# A nanobody against a Nodosilinea resolvase, mutation by mutation

The surface covered by this nanobody was a mostly helical patch on the resolvase from Nodosilinea sp. LEGE 07088. Arginines lay there among tyrosines and small side chains, with a valine and a leucine nearby.

Target sequence: MGATAEDAMPLLSVEAVQKYLNRSRASVYRYANTDPDLLNPPYDSTKLNPEVRRDKDDPLEFRPQEVRRFAEEVLGLHPTIQIQPPEETLTHDLMRQMLQELRAIRELLEGREME

Starting nanobody (VHH): QVQLVESGGGLVQAGGSLRLSCVVSGSDLDDYDVGWYRQAPGKQRELVAAIEIDGHLLYVDSVKGRFTISKDNAKKTVYLQMNSLKPEDTADYFCNLVADDEYGRSVWGQGTQVTVSS

Predicted starting complex, target first:
């Protein structure tokens, strides 16, 4: 399974997830796959899985793809705000460079030149 | 200190009903996501039902239509009405509160055992 543009986006804080899901901070913490006795529990598809932390005092952060998966699969939502990069420069988006290059090559091969 | 005391568990035959109660002391319910979880022997604790701070209700699919979560803010009590009980509902049932603060701290009760015999 290939990477998507969402995988190149910055990690989301609890506050960002609250806005995306339109849910309270308490609810986001309830969703989160955390354990007081195990810093980084194994993946659990019924929960919202945070990125690995080095210390229990580090903030929880989430990949946008994981937040969307949880919203759709567990909550049954189609979020009103799509998780997308803000206006981007192409030079700063690692994953977008790959997609853009592929599109440009296809356009040239089909003879569609917009120079 | 916020404390939770569950009650209402017991032995019941399949098809029967039980009502679990969770009395909260030390805070109002309005500031918490409230929920019921269960844990069968040898299994991980799983969410059964929750009332989120903003009023959203969640149920695990296996209990939809049979269980109803509710709360009474004046009595500081969370309830789980369990109808049409099945042997697979046998578990320890735990009340849980999650605070709406920067740390998302959870408070758990001691649990109440529900055993459903066929």
């Amino acid at each position: 399974m290939g990477a998507t543009a969402e995988d190149a986006m910055p990690l989301l804080s609890v506050e960002a997830v609250q806005k995306y899901l339109n849910r309270s901070r308490a609810s986001v913490y309830r969703y989160a796959n955390t354990d007081p006795d195990l810093l980084n529990p194994p993946y659990d598809s019924t929960k919202l899985n945070p990125e690995v932390r080095r210390d229990k005092d580090d903030p929880l952060e989430f990949r946008p793809q994981e937040v969307r998966r949880f919203a759709e699969e567990v909550l049954g939502l189609h979020p009103t705000i799509q998780i997308q990069p803000p206006e981007e420069t192409l030079t700063h988006d690692l994953m977008r460079q790959m997609l853009q290059e592929l599109r440009a090559i296809r356009e040239l091969l089909e003879g569609r030149e917009m120079e | 200190q916020v404390q939770l005391v569950e009650s209402g568990g017991g032995l019941v035959q399949a098809g029967g009903s039980l009502r679990l109660s969770c009395v909260v002391s030390g805070s109002d319910l309005d500031d918490y996501d409230v929920g019921w979880y269960r844990q069968a022997p040898g299994k991980q604790r799983e969410l059964v039902a929750a009332i989120e701070i903003d009023g959203h209700l969640l149920y695990v699919d296996s209990v939809k239509g049979r269980f109803t979560i509710s709360k009474d803010n004046a009595k500081k009590t969370v309830y789980l009405q369990m109808n049409s009980l099945k042997p697979e509902d046998t578990a320890d049932y735990f009340c849980n509160l999650v605070a709406d603060d920067e740390y998302g701290r959870s408070v758990w009760g001691q649990g109440t055992q529900v055993t459903v015999s066929s």

Every structure and binding effect described here was computed rather than measured. Residues are numbered sequentially along each chain, not by an antibody scheme. Each round mutated the parent sequence, meaning the best nanobody so far, in its binding loops, CDR1 to CDR3.

## Round 1: E52M+G104M

Glu52 in CDR2 formed a salt bridge with target Arg23, packed against Ser27 and Tyr31, and hydrogen-bonded to that tyrosine. Gly104 in CDR3 grazed target Tyr29. With E52M+G104M, affinity was predicted to fall sharply. No reliable bound arrangement emerged, perhaps because methionine cannot replace the carboxylate's polar bonds, though either mutation could have been responsible.

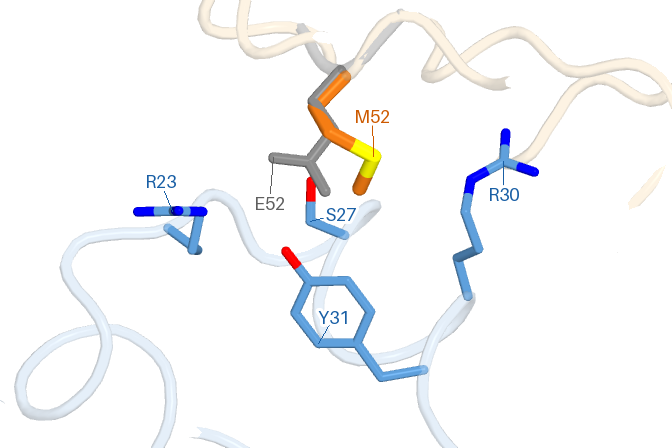
E52M overlaid on the parent's pose near Arg23, Ser27, Arg30 and Tyr31, with the old side chain gray, the new one orange and target residues blue. Throughout, dashed lines are the polar contacts of just the one model drawn; a bond that most other predictions lack is treated as absent in the text.

## Round 2: A50G+N96S

Ala50 in CDR2 rested against target Arg30, while Asn96 in CDR3 had no lasting contact. In the modelled complex, A50G+N96S was a strongly affinity-reducing change. The nanobody could not be placed with confidence. Losing alanine's methyl group may have cost packing, or either mutation may have loosened the loops.

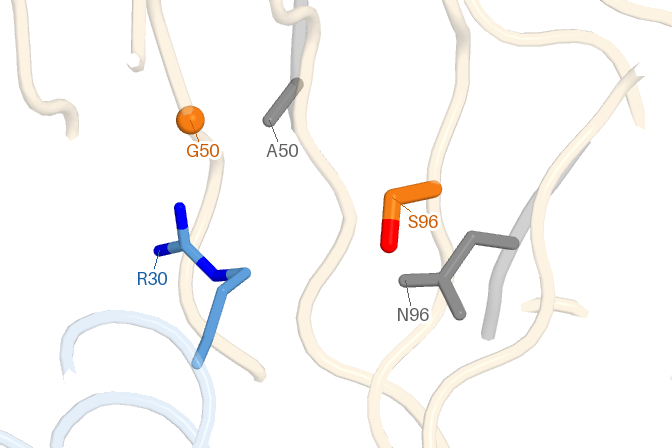
A50G+N96S with target Arg30.

## Round 3: E52G+D101K

Glu52 engaged target Arg23, Ser27 and Tyr31, and Asp101 in CDR3 brushed target Arg25 and Tyr29. Taken together, the mutations appeared to disfavor predicted binding heavily. The binding geometry was uncertain. Removing two acids and adding a lysine plausibly suited this arginine-rich surface poorly.

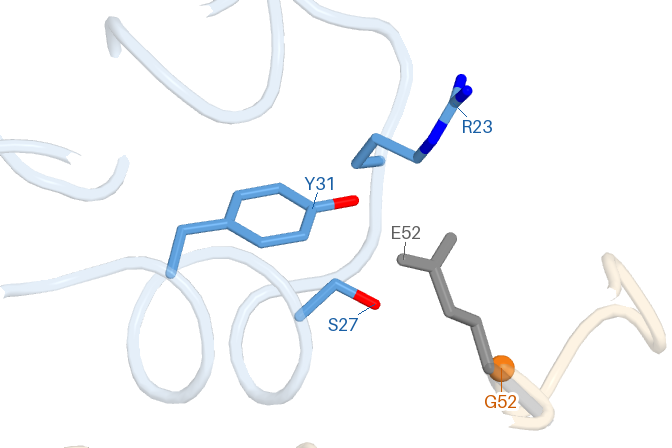
E52G overlaid on the parent's pose, with target Arg23, Ser27 and Tyr31.

## Round 4: G35K+G104S

Gly35 in CDR1 made no consistent contact, and Gly104 only skimmed target Tyr29. Following G35K+G104S, computed binding was greatly reduced, with no dependable pose. The old contacts did not explain this, although glycine often occupies places where a side chain cannot fit.

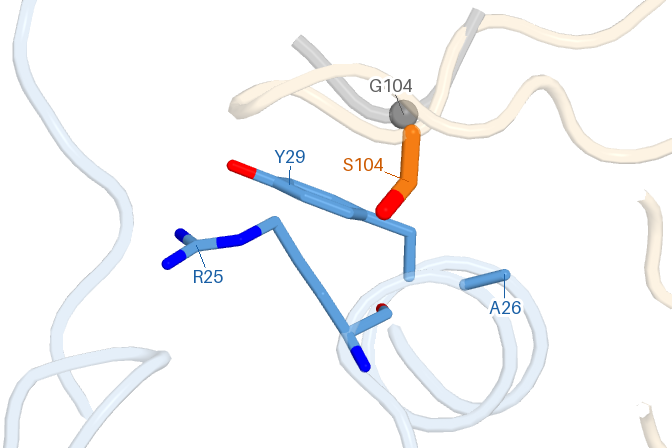
G104S superimposed on the parent's pose, with target Arg25, Ala26 and Tyr29.

## Round 5: D33Y+L58I

Asp33 in CDR1 lay against target Ala26 and Ser27, hydrogen-bonded to that serine and formed a salt bridge with Arg30. Leu58 in CDR2 leaned on target Leu75. With D33Y+L58I, affinity was expected to drop steeply. No convincing complex formed. Replacing a small acid with a bulky ring seemed the likelier cause, but it was not tested alone.

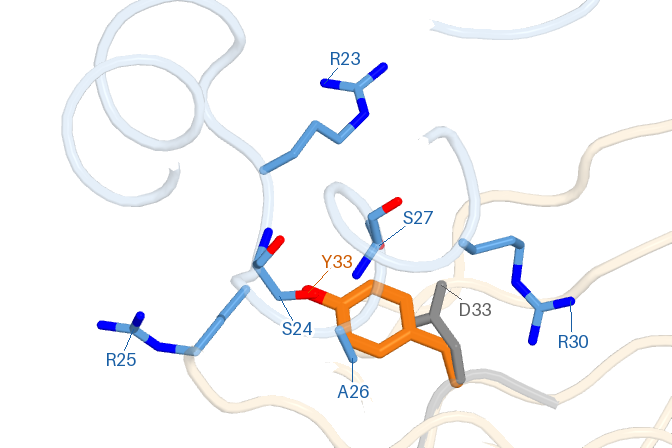
D33Y overlaid on the parent's pose, with target Arg23 through Ser27 and Arg30.

## Round 6: G35R

Gly35, which had no steady target partner, became arginine. For the modelled complex, G35R was a strongly affinity-reducing change, leaving the pose unresolved. As with the earlier lysine, a long positive side chain may have crowded its neighbors or repelled the target's arginines.

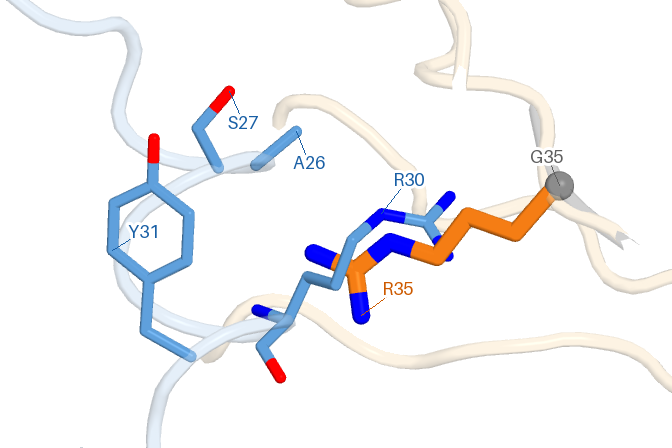
G35R placed on the parent's pose, with target Ala26, Ser27, Arg30 and Tyr31.

## Round 7: A50L+G104L

Leucines replaced Ala50, which contacted target Arg30, and Gly104, at the edge of target Tyr29. As a pair, they appeared to disfavor predicted binding, plainly though less severely than the earlier mutations. No trustworthy placement was found, possibly because one or both sites lacked room.

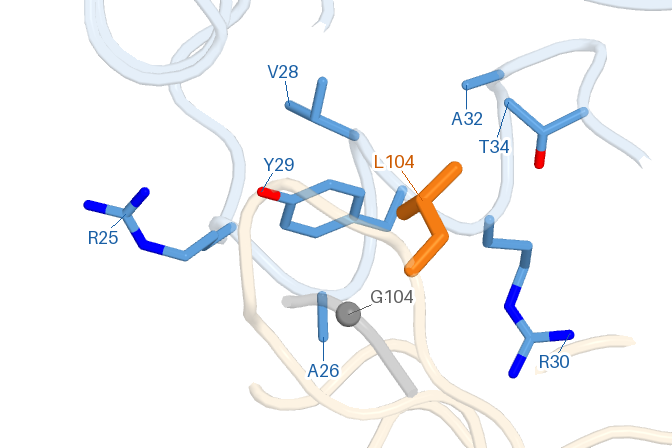
G104L overlaid on the parent's pose, with target residues including Arg25, Tyr29 and Arg30.

## Round 8: A99S+D100E

In CDR3, Ala99 grazed target Ala26. Asp100 packed against that alanine and hydrogen-bonded to the backbone of target Arg25 and Ala26. Following A99S+D100E, predicted binding was enhanced, and both mutations entered the parent sequence.

Ser99 still only grazed the alanine. Glu100 kept the backbone bonds and now packed against target Arg25, while binder His56 lost its hydrogen bond to target Arg23. The longer acid may have reached the backbone more comfortably, although a contribution from serine could not be excluded.

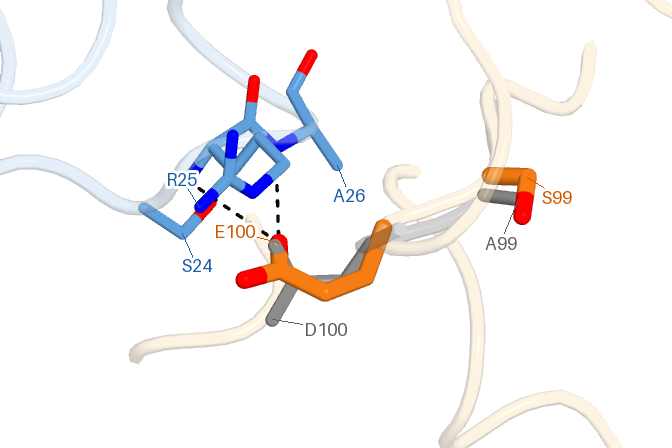
A99S+D100E with target Ser24, Arg25 and Ala26.

## Round 9: I53Y+E100F

Ile53 in CDR2 sat against target Ala26, and Glu100 held the backbone of target Arg25 and Ala26. With I53Y+E100F, affinity was predicted to decrease greatly. The variant had no clear binding mode. Phenylalanine's ring cannot make the acid's hydrogen bonds, and either aromatic group may have been too bulky.

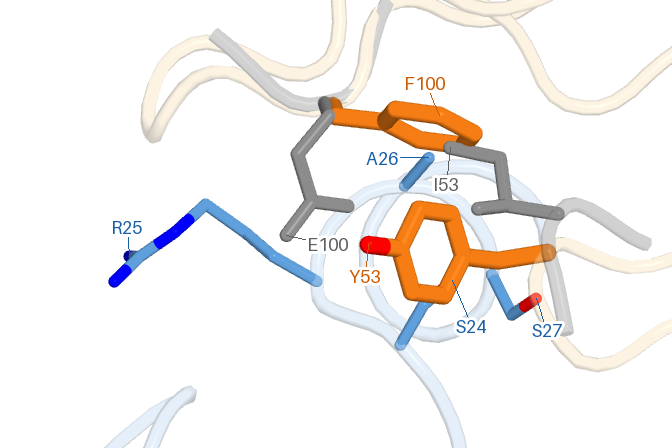
I53Y+E100F overlaid on the parent's pose, with target Ser24 through Ser27.

## Round 10: E100M

Glu100, which packed against target Arg25 as well as bonding to the backbone there, became methionine. In the computed complex, E100M was a strongly affinity-reducing change, without a reliable pose. Methionine is similarly long and flexible, so this single mutation suggested that the carboxylate, shared by aspartate and glutamate, was what mattered.

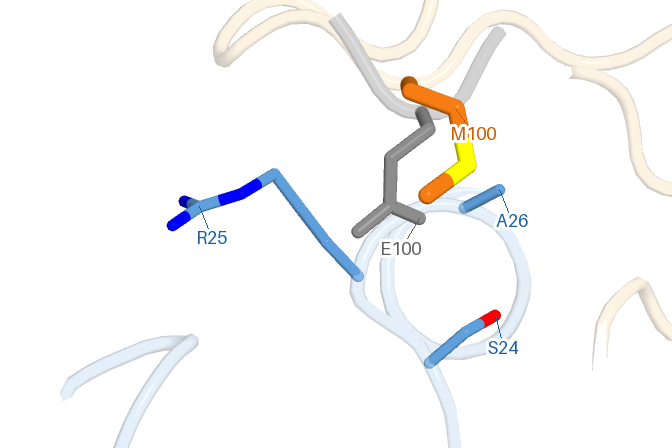
E100M superimposed on the parent's pose, with target Ser24, Arg25 and Ala26.

## Round 11: S99D+G104I

Ser99 and Gly104 lightly touched target Ala26 and Tyr29, respectively. Together, the mutations appeared to disfavor modelled binding severely. The interface could not be defined, and such faint original contacts offered little explanation. A distorted CDR3 was one possibility. Adding negative charge was evidently no guarantee of improvement on this basic patch.

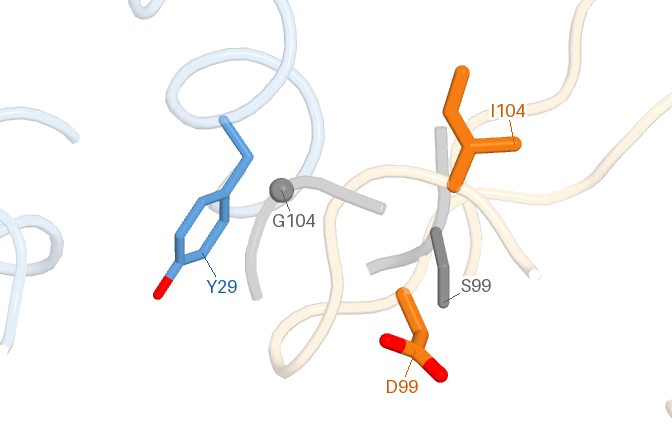
S99D+G104I with target Tyr29.

## Round 12: D33Q+I53K

Asp33 bonded to target Ser27 and Arg30, and both it and Ile53 packed against target Ala26. Following D33Q+I53K, predicted binding was much reduced, and no credible arrangement remained. Glutamine cannot form a salt bridge and lysine adds positive charge, so a poorer electrostatic match was a reasonable inference.

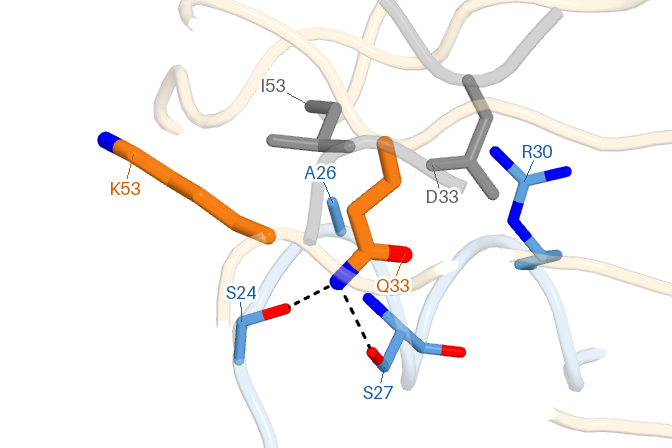
D33Q+I53K with target Ser24, Ala26, Ser27 and Arg30.

## Round 13: L58Q

Leu58 made a hydrophobic contact with target Leu75. Taken on its own, L58Q appeared to favor predicted binding, and it joined the parent sequence.

Gln58 hydrogen-bonded to target Arg30, and binder Asp33 gained packing against the same arginine. An amide oxygen can accept a hydrogen bond from a guanidinium group, which may have steadied the arginine and been worth more than the leucine contact.

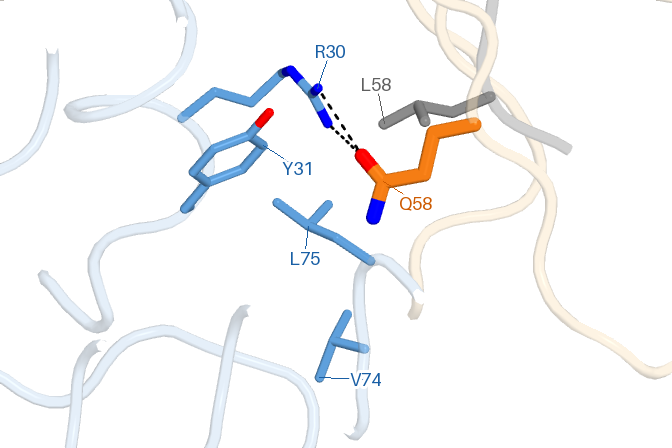
L58Q with target Arg30, Tyr31, Val74 and Leu75.

## Round 14: A50S+Y103I

Ala50 now only brushed target Arg30, as Tyr103 in CDR3 did target Tyr29. With A50S+Y103I, affinity was expected to decline sharply. The nanobody's position was uncertain, and the slight contacts at stake did not account for so large an effect.

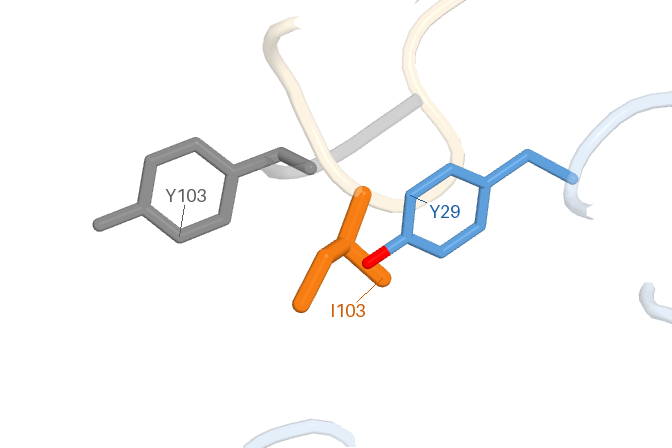
Y103I overlaid on the parent's pose, with target Tyr29.

## Round 15: D101W+Y103K

Asp101 skimmed target Arg25 and Tyr29, and binder Tyr103 just reached the latter. For the modelled complex, D101W+Y103K was an affinity-enhancing change, and both mutations were carried forward.

Trp101 packed against target Arg25 and Lys103 against target Tyr29, although binder Glu102 lost its backbone hydrogen bond to that tyrosine. Each new contact paired an aromatic ring with a long cationic side chain, which can offer both packing and cation–π attraction. Either could have supplied the gain.

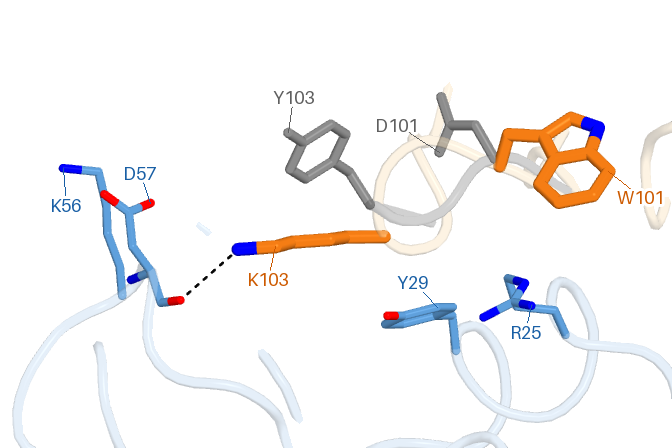
D101W+Y103K with target Arg25, Tyr29, Lys56 and Asp57.

## Round 16: H56I+Q58L

In this parent sequence, His56 in CDR2 lay against target Arg23 and again hydrogen-bonded to it, while Gln58 bonded to target Arg30. Following H56I+Q58L, computed binding was greatly reduced.

Ile56 kept only the packing, and Leu58 made glancing contacts with target Arg30, Tyr31 and Leu75. Losing hydrogen bonds to both arginines probably contributed, consistent with round 13, though the share due to H56I was not isolated.

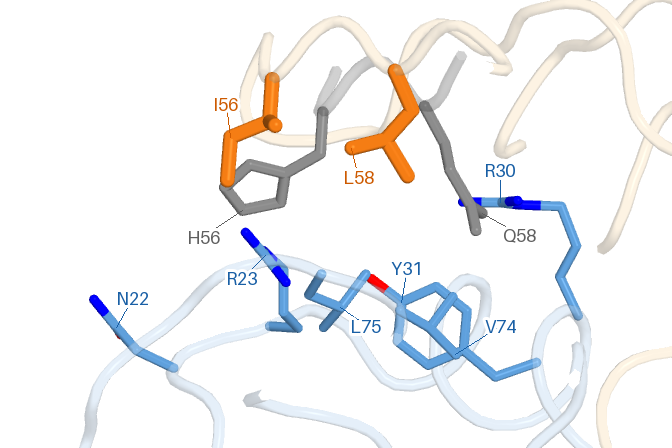
H56I+Q58L with target residues including Arg23, Arg30, Tyr31 and Leu75.

## Round 17: D28T

Asp28 in CDR1 had no persistent target contact. With D28T, affinity was predicted to stay about the same, and the parent sequence was retained. Thr28 likewise found no partner, suggesting that this charge mattered little away from the interface.

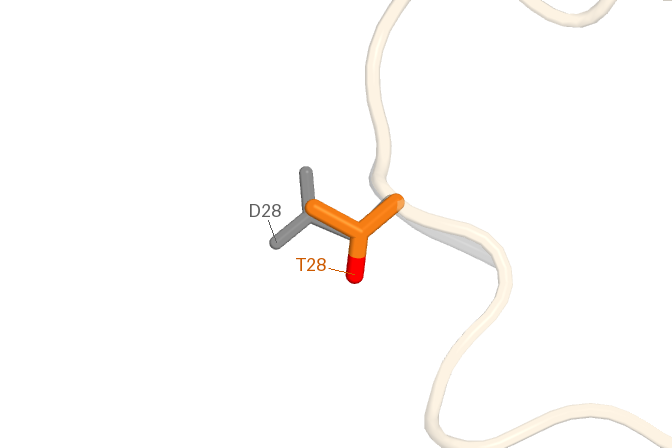
D28T, with no target residue close enough to be drawn.

## The final design and what the target wants

The best design came from round 15 and carried L58Q+A99S+D100E+D101W+Y103K. Its predicted binding was far better than the starting nanobody's, with moderate confidence in the modelled interface.

Final sequence: QVQLVESGGGLVQAGGSLRLSCVVSGSDLDDYDVGWYRQAPGKQRELVAAIEIDGHLQYVDSVKGRFTISKDNAKKTVYLQMNSLKPEDTADYFCNLVSEWEKGRSVWGQGTQVTVSS

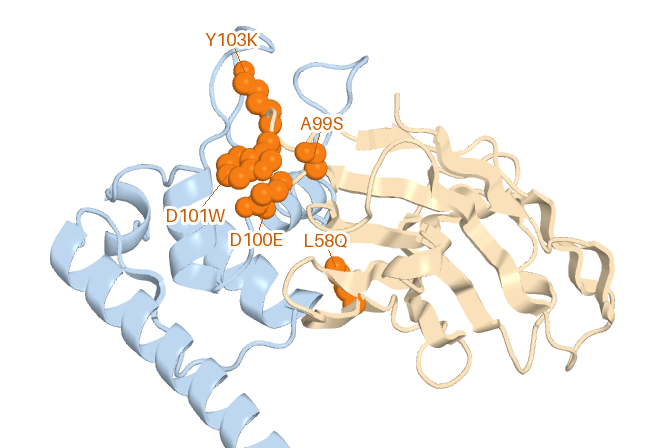
The final complex, with the target pale blue, the binder pale orange and side chains that differ from the start as orange spheres.

The predictions favored polar partners placed precisely around the target's arginines. Binder Asp33 paired with target Arg30 and Ser27, and binder Glu52 with target Arg23, Arg30 and Tyr31. Binder His56 added a hydrogen bond to target Arg23. Single mutations gave the clearest evidence, supporting glutamine over leucine at binder position 58 and an acid at position 100 to meet the target backbone.

Packing completed the modelled interface. Binder Ile53 and Val98 covered target Ala26, and the jointly favored Trp101 and Lys103 met target Arg25 and Tyr29.

The predictions argued against giving up those polar bonds or putting a long basic side chain at binder position 35. They also suggested keeping binder Ala50 and Gly104, more tentatively, since every variant that changed either carried a second mutation.